User: The target is a pyridoxamine 5'-phosphate oxidase N-terminal domain-containing protein from Candidatus Uhrbacteria bacterium CG_4_9_14_3_um_filter_41_35. What site does it offer this 91-residue minibinder?

Target: MKKVTKKQVREFLKSHYIMQIATVSRKKIPRVSVLLYAIDNDFNFYCATHSDSLKAKNMAVNKNVSLVVWENNNLSVQVDGKVEPIKDQKERLKIVDRLARAATADKDFWPPVLRISGDEYAVYKIVPSTIFALEIKSHSIRETVSPFTQIK

Starting binder: GKLLNNIKLLKDLKKLRKELEKEMDEAESFEESKEVAKKYQKKMYKLFKKYEFDYEKEDYKASKVLKEILDTMNEMYNIAVHGIFRQFMYN

Predicted structure:
Amino acid sequence: MKKVTKKQVREFLKSHYIMQIATVSRKKIPRVSVLLYAIDNDFNFYCATHSDSLKAKNMAVNKNVSLVVWENNNLSVQVDGKVEPIKDQKERLKIVDRLARAATADKDFWPPVLRISGDEYAVYKIVPSTIFALEIKSHSIRETVSPFTQIK
Amino acid sequence: GKLLNNIKLLKDLKKLRKELEKEMDEAESFEESKEVAKKYQKKMYKLFKKYEFDYEKEDYKASKVLKEILDTMNEMYNIAVHGIFRQFMYN
């Protein structure tokens, strides 16, 4: 039995752009929603949402998040981490641009000299504390041990 | 010459911007929005080829026409990106 590798997880996460993310309100009520994401080489996640969204309000008052990225017949990657807001305007706009390129799977997506304007976006870095990965196969069954591999 | 080509490019880009704005307004899904954004990216690159425009090497401060070309392309890029993002930005 081969275990899921860190390289395999990195390649998987870099080829995907949608995550399901759980955020928590001040009253400790969880909310699950869908966000675009991009990762860096250290497994930090980057995302953006409107500053008035419930996601943004939750992340402002509770930094703990949990997320999953998955694809049938491939991997399921579960991540727990903490959000950090990105305040620098140049960095914020760079991340919004990166999210668009990830979502289209096109690094040549529109000329790179062009700039996004987006003061209404709240932009976040998610620093992982744990990462678990599972290889999803339609005919592979494990009944007595967890099939997840801890990557971090 | 090059000035005439840039004037023609600007005119065609402004037409594409209007078409992009309308088509993106009418897009009803994340996937359709991506298709619209990619469609107009391709159309813009075709215009660059048609008018021999090298977007990487231009000094956009050198003339009003070049500045307007950059401004128009930025407007189109913003329409495309905001259109792709819109369903994830609220709730």

Reply: The site includes a target loop from D106 to S117, the helix before it, and strands bearing L36, T49 and Y121. The binder meets it mainly with helices 2 and 3. All structures and shifts in binding described here are computed, not measured. Each variant is compared with the baseline, the best design so far, and only changes that rank better are kept.

User: Binder M89, at the end of helix 3, lies against target A48, T49 and Y121. What does M89→F do?

Reply: It ranks better and becomes the baseline. F89 rests on target T49, H50 and Y121, and its backbone hydrogen-bonds to K55 instead of T49 and H50. A flat ring probably suits the neighbouring histidine and tyrosine.

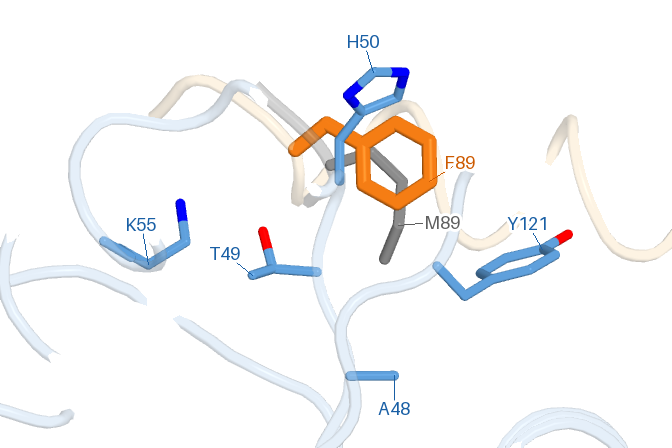
M89→F beside target T49, H50 and Y121, with the old side chain gray, the new one orange and target residues blue. Throughout, dashed lines are the polar contacts of just the one model drawn; some don't hold up in repeat predictions, and the text doesn't count them.

User: Binder F30 in helix 2 touches target Y17, L36 and A103, while binder A80 in helix 3 touches target W110. How does F30→L/A80→W fare?

Reply: The pair ranks worse. L30 only grazes target I18, while W80 reaches target T104 as well as W110. Lost aromatic packing or crowding by tryptophan could be responsible, but the effects cannot be separated.

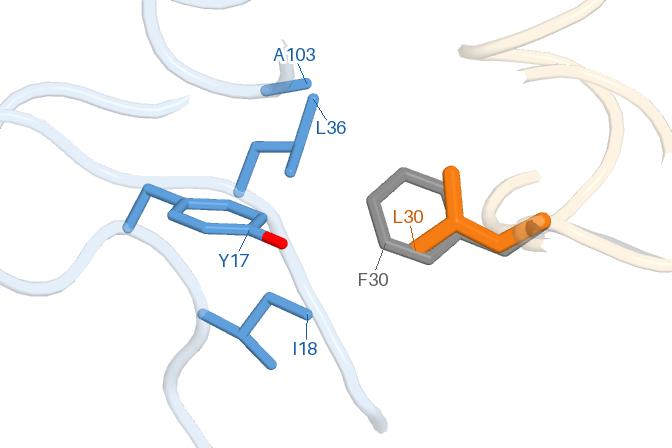
F30→L with target Y17, I18, L36 and A103.

User: In helix 3, binder Y77 hydrogen-bonds to target D97 and R101 and nestles among F109, W110, L114, R115 and I116. What about Y77→G?

Reply: That variant ranks far worse, and the binder can no longer be placed reliably on the target. Glycine removes both ring and hydroxyl, probably emptying a central part of the interface, and may also loosen the helix.

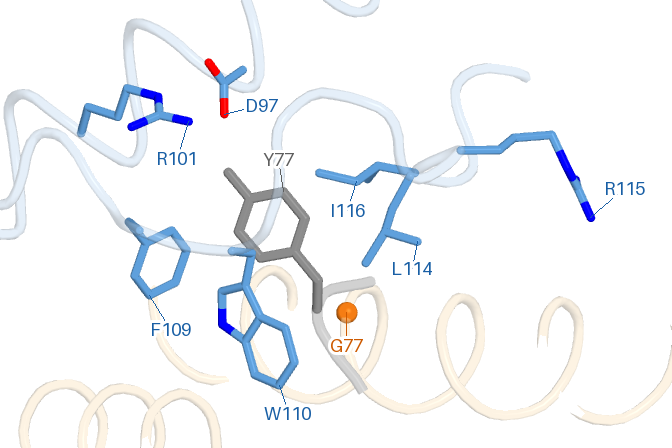
Y77→G amid target D97, R101, W110 and L114.

User: Binder L70, earlier in that helix, just brushes target L114. How does L70→E compare?

Reply: It ranks worse. E70 finds no lasting contact, and binder N91 loses its hydrogen bond to the target V34 backbone. A charge may be unwelcome beside this nonpolar stretch of the loop.

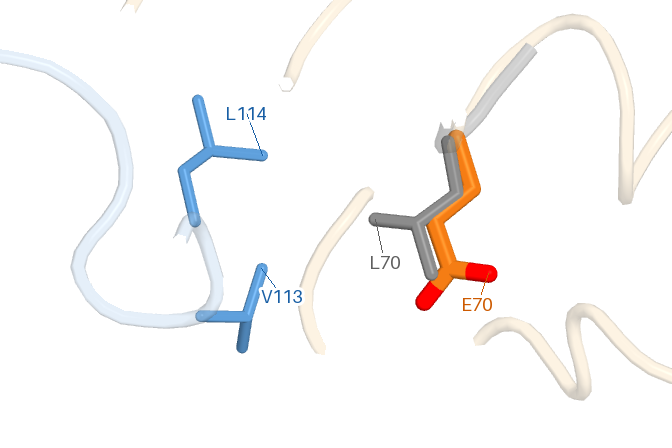
L70→E near target V113 and L114.

User: Binder N78 in helix 3 hydrogen-bonds to the backbones of target R115 and S117 and touches I116. What happens with N78→D?

Reply: The design ranks worse. D78 keeps the contacts with target I116 and S117 but loses the bond to R115. The likely reason is that asparagine's amide can donate a hydrogen bond, whereas charged aspartate only accepts them.

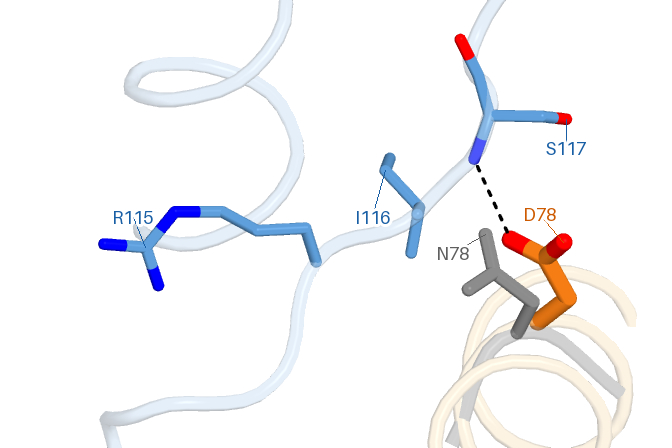
N78→D alongside target R115, I116 and S117.

User: Back at binder F30, which sits on target Y17, L36 and A103, what does F30→W give?

Reply: A variant that ranks far worse. W30 still meets target Y17 and L36 and trades A103 for I18, so the contacts do not explain so large a drop. The site may fit phenylalanine's shape more closely.

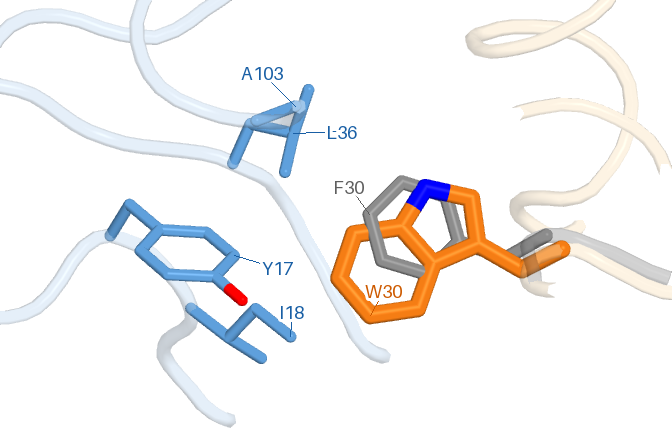
F30→W among target Y17, I18, L36 and A103.

User: Binder Y40 in helix 2 leans on target W110. Where does Y40→W land?

Reply: It ranks worse than the baseline. W40 scarcely reaches target W110, and binder Y90 and N91 lose hydrogen bonds to the target. Perhaps the larger ring cannot settle at the same angle.

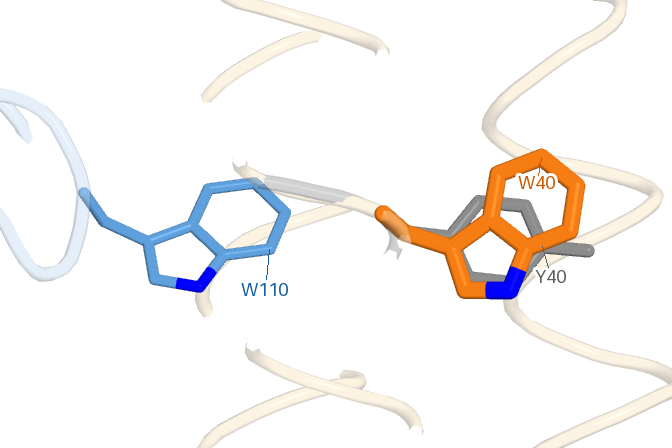
Y40→W next to target W110.

User: Binder I84 in helix 3 contacts target F109. What is the result of I84→W?

Reply: This one ranks far worse. W84 adds target A103 and T104, but binder F30 loses target A103, and binder A37 loses target F109 and W110. The bulky ring seems to gain its contacts by displacing helix 2.

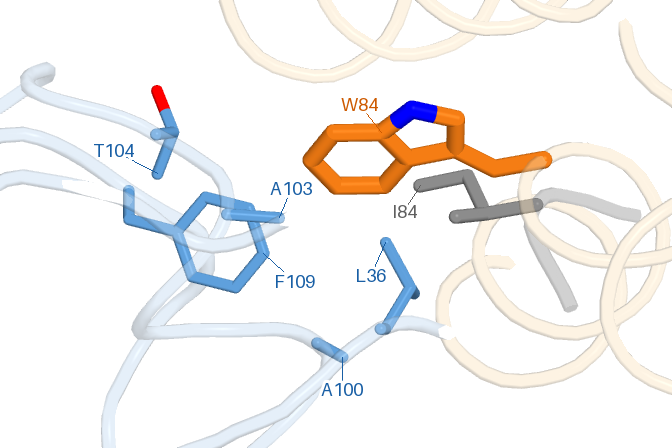
I84→W with target A103, T104 and F109.

User: Binder F88, late in helix 3, covers target V34, L35 and L36. How about F88→Y?

Reply: It ranks far worse. Y88 touches the same residues, so its contacts offer no explanation. One possibility is the cost of burying a hydroxyl against a nonpolar strand.

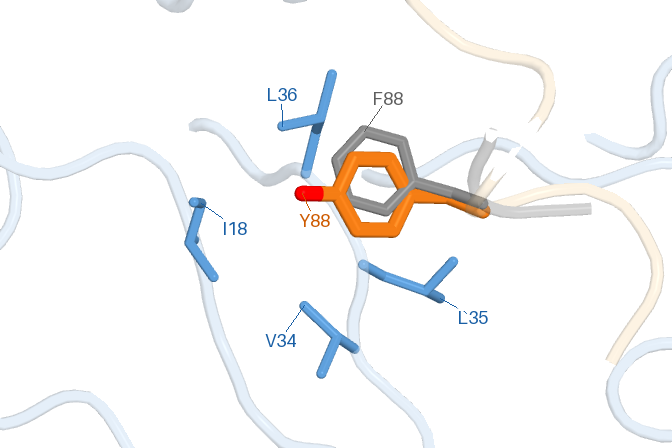
F88→Y against target V34, L35 and L36.

User: Binder E26 in helix 1 has no stable target contact, while K38 in helix 2 touches target T104 and hydrogen-bonds to its backbone. What does E26→K/K38→L do?

Reply: Together they rank better, and both join the baseline. K26 stays off the target, L38 lies against target D106 and F109, and binder Q41 gains a bond to the target W110 backbone. Leucine's nonpolar packing may help, though neither change can be credited alone.

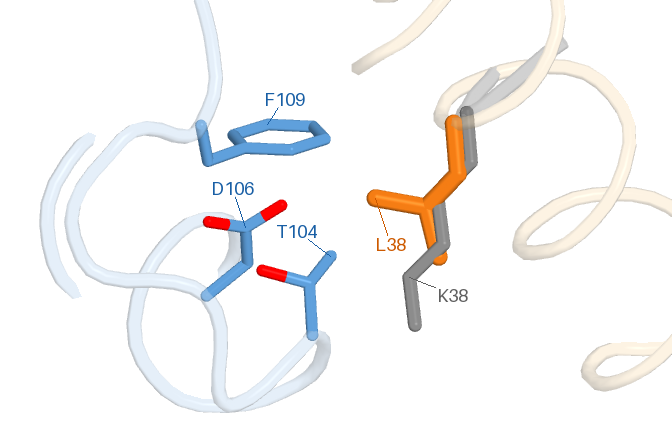
K38→L beside target T104, D106 and F109.

User: Binder Y45 in helix 2 rests on target P111 and hydrogen-bonds to the D108 backbone. How does Y45→L fare?

Reply: The variant ranks far worse. L45 holds no consistent contact, and binder F48 also comes away from target P111. Leucine lacks the hydroxyl and is probably too short to reach the proline.

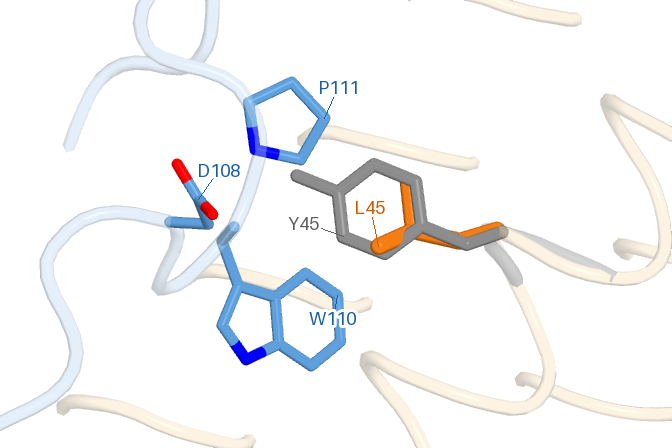
Y45→L near target D108, W110 and P111.

User: Binder Y55, in a loop, touches target P111. Binder Y77 bonds to target D97 and fits against the loop around W110 and L114. What about Y55→I/Y77→D?

Reply: The combination ranks far worse, with no dependable placement of the binder. That echoes Y77→G and suggests that losing Y77 is enough, although Y55→I may contribute.

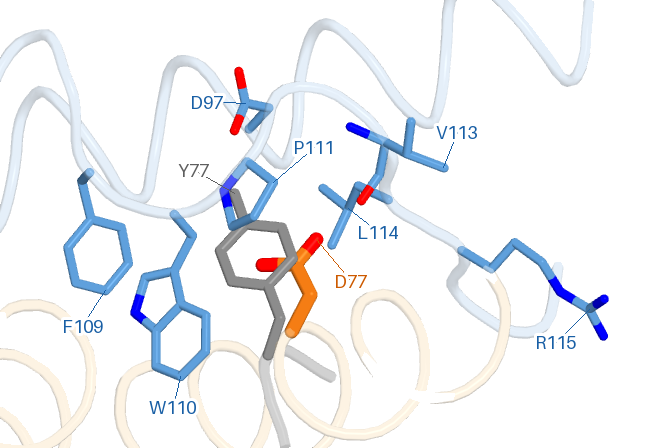
Y77→D amid target D97, F109, W110 and L114.

User: Binder F89 lies on target T49, H50 and Y121. What does the reversal F89→M do in the present baseline?

Reply: It ranks worse, so F89 stays. M89 touches the same residues and restores backbone hydrogen bonds to target T49 and H50, while binder N91 loses its bonds to target S33 and V34. A rigid ring apparently fits better than a flexible chain.

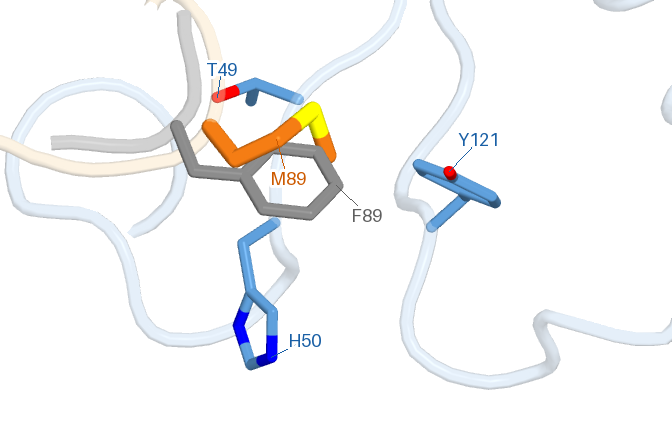
F89→M with target T49, H50 and Y121.

User: Starting from those same F89 contacts, how does F89→T compare?

Reply: Threonine ranks far worse. It also meets target T49, H50 and Y121, and binder N91 loses the same bonds. A small polar side chain probably covers too little of this surface.

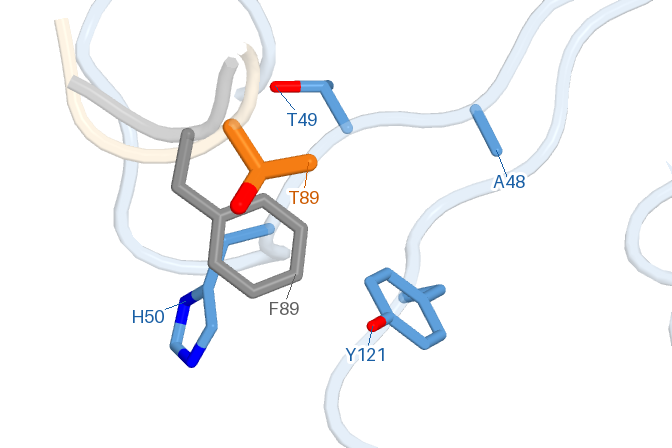
F89→T beside target A48, T49, H50 and Y121.

User: And F89→E, replacing the ring on that same patch?

Reply: That too ranks far worse. E89 retains only target H50. Glutamate gives up the ring's broad packing, and its charge is likely costly to shield from water.

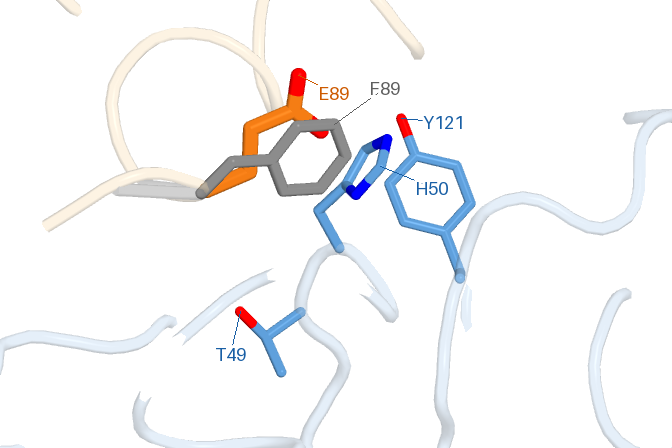
F89→E near target T49, H50 and Y121.

User: Binder K34 in helix 2 touches target T104, and binder F89 still covers target T49, H50 and Y121. What comes of K34→V/F89→N?

Reply: The pair ranks far worse. V34 keeps target T104, whereas N89 contacts only target H50, bonding to its backbone. The other variants at 89 point to the missing ring, but the effect of K34→V is not isolated.

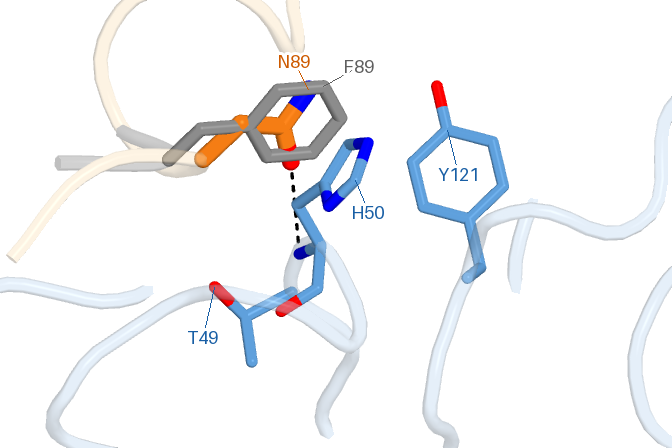
F89→N alongside target T49, H50 and Y121.

User: Binder A37 in helix 2 touches target F109, and its backbone hydrogen-bonds to W110. What does A37→Y do?

Reply: It ranks better and is carried forward. Y37 lies against target T104, D106 and W110, hydrogen-bonding to D106 and W110. Tyrosine seems to fill available space while finding polar partners. Its neighbours adjust: binder K34 gains a bond to target Y17, while binder L38 and Y40 lose target F109 and W110, respectively.

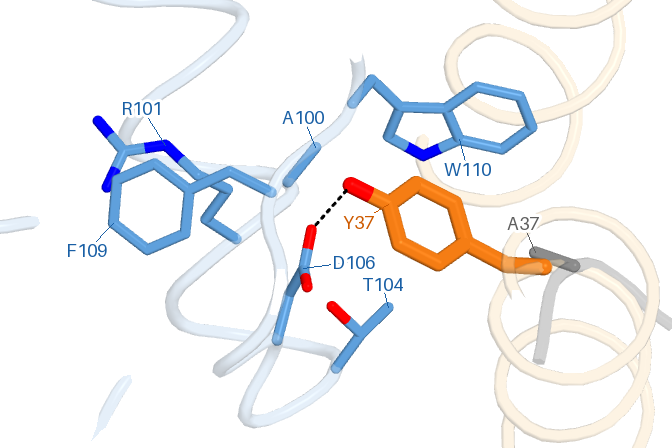
A37→Y among target T104, D106, F109 and W110.

User: Binder I84 now sits against target A100 and T104. How does I84→L fare?

Reply: It ranks worse. L84 keeps those contacts, but the hydrogen bonds from binder K34 to target Y17 and from binder Y37 to target D106 disappear. As with tryptophan, a different shape here may disturb helix 2.

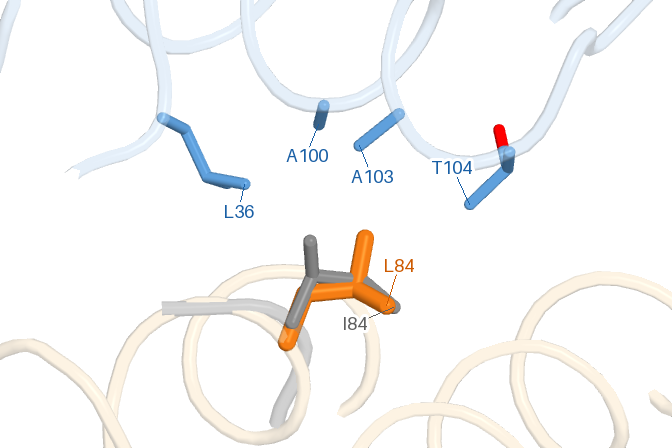
I84→L with target L36, A100, A103 and T104.

User: Which design is best overall?

Reply: The one carrying E26→K/A37→Y/K38→L/M89→F. It ranks far better than the start, and its interface is predicted with confidence.

Final binder: GKLLNNIKLLKDLKKLRKELEKEMDKAESFEESKEVYLKYQKKMYKLFKKYEFDYEKEDYKASKVLKEILDTMNEMYNIAVHGIFRQFFYN

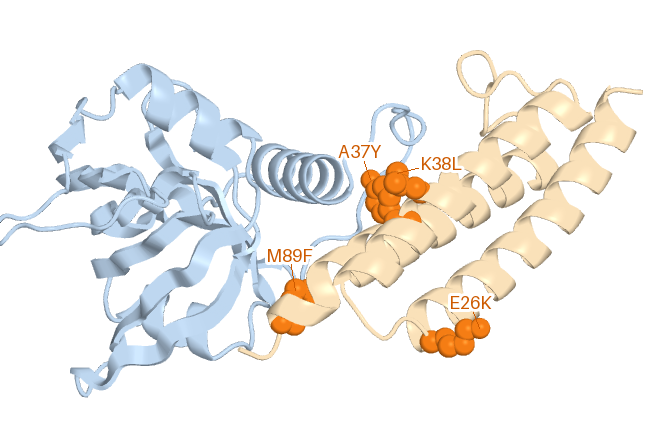
The final complex, with the target pale blue, the binder pale orange and side chains that differ from the start as orange spheres.

User: What does this target want from a binder?

Reply: Along the target's long loop, the predictions favor tyrosines that both pack and hydrogen-bond, at binder positions 37, 45 and 77, plus an amide at 78 to meet the loop's backbone. Leucine at 38 is favored too, though only tested together with K26.

Toward the strands, they favor phenylalanine: binder F88 on target V34 to L36, binder F89 on target T49, H50 and Y121, and binder F30 on nearby target Y17. Binder F85 also packs in this region, but no variant tests it. Against the target helix, isoleucine is preferred at 84.

The predictions argue against tryptophan at binder positions 30, 40 and 84, a hydroxyl at 88, acidic side chains at 70, 78 and 89, and giving up the rings at 45, 77 and 89. They favor added bulk only where it appears to fit, as at 37 and 89.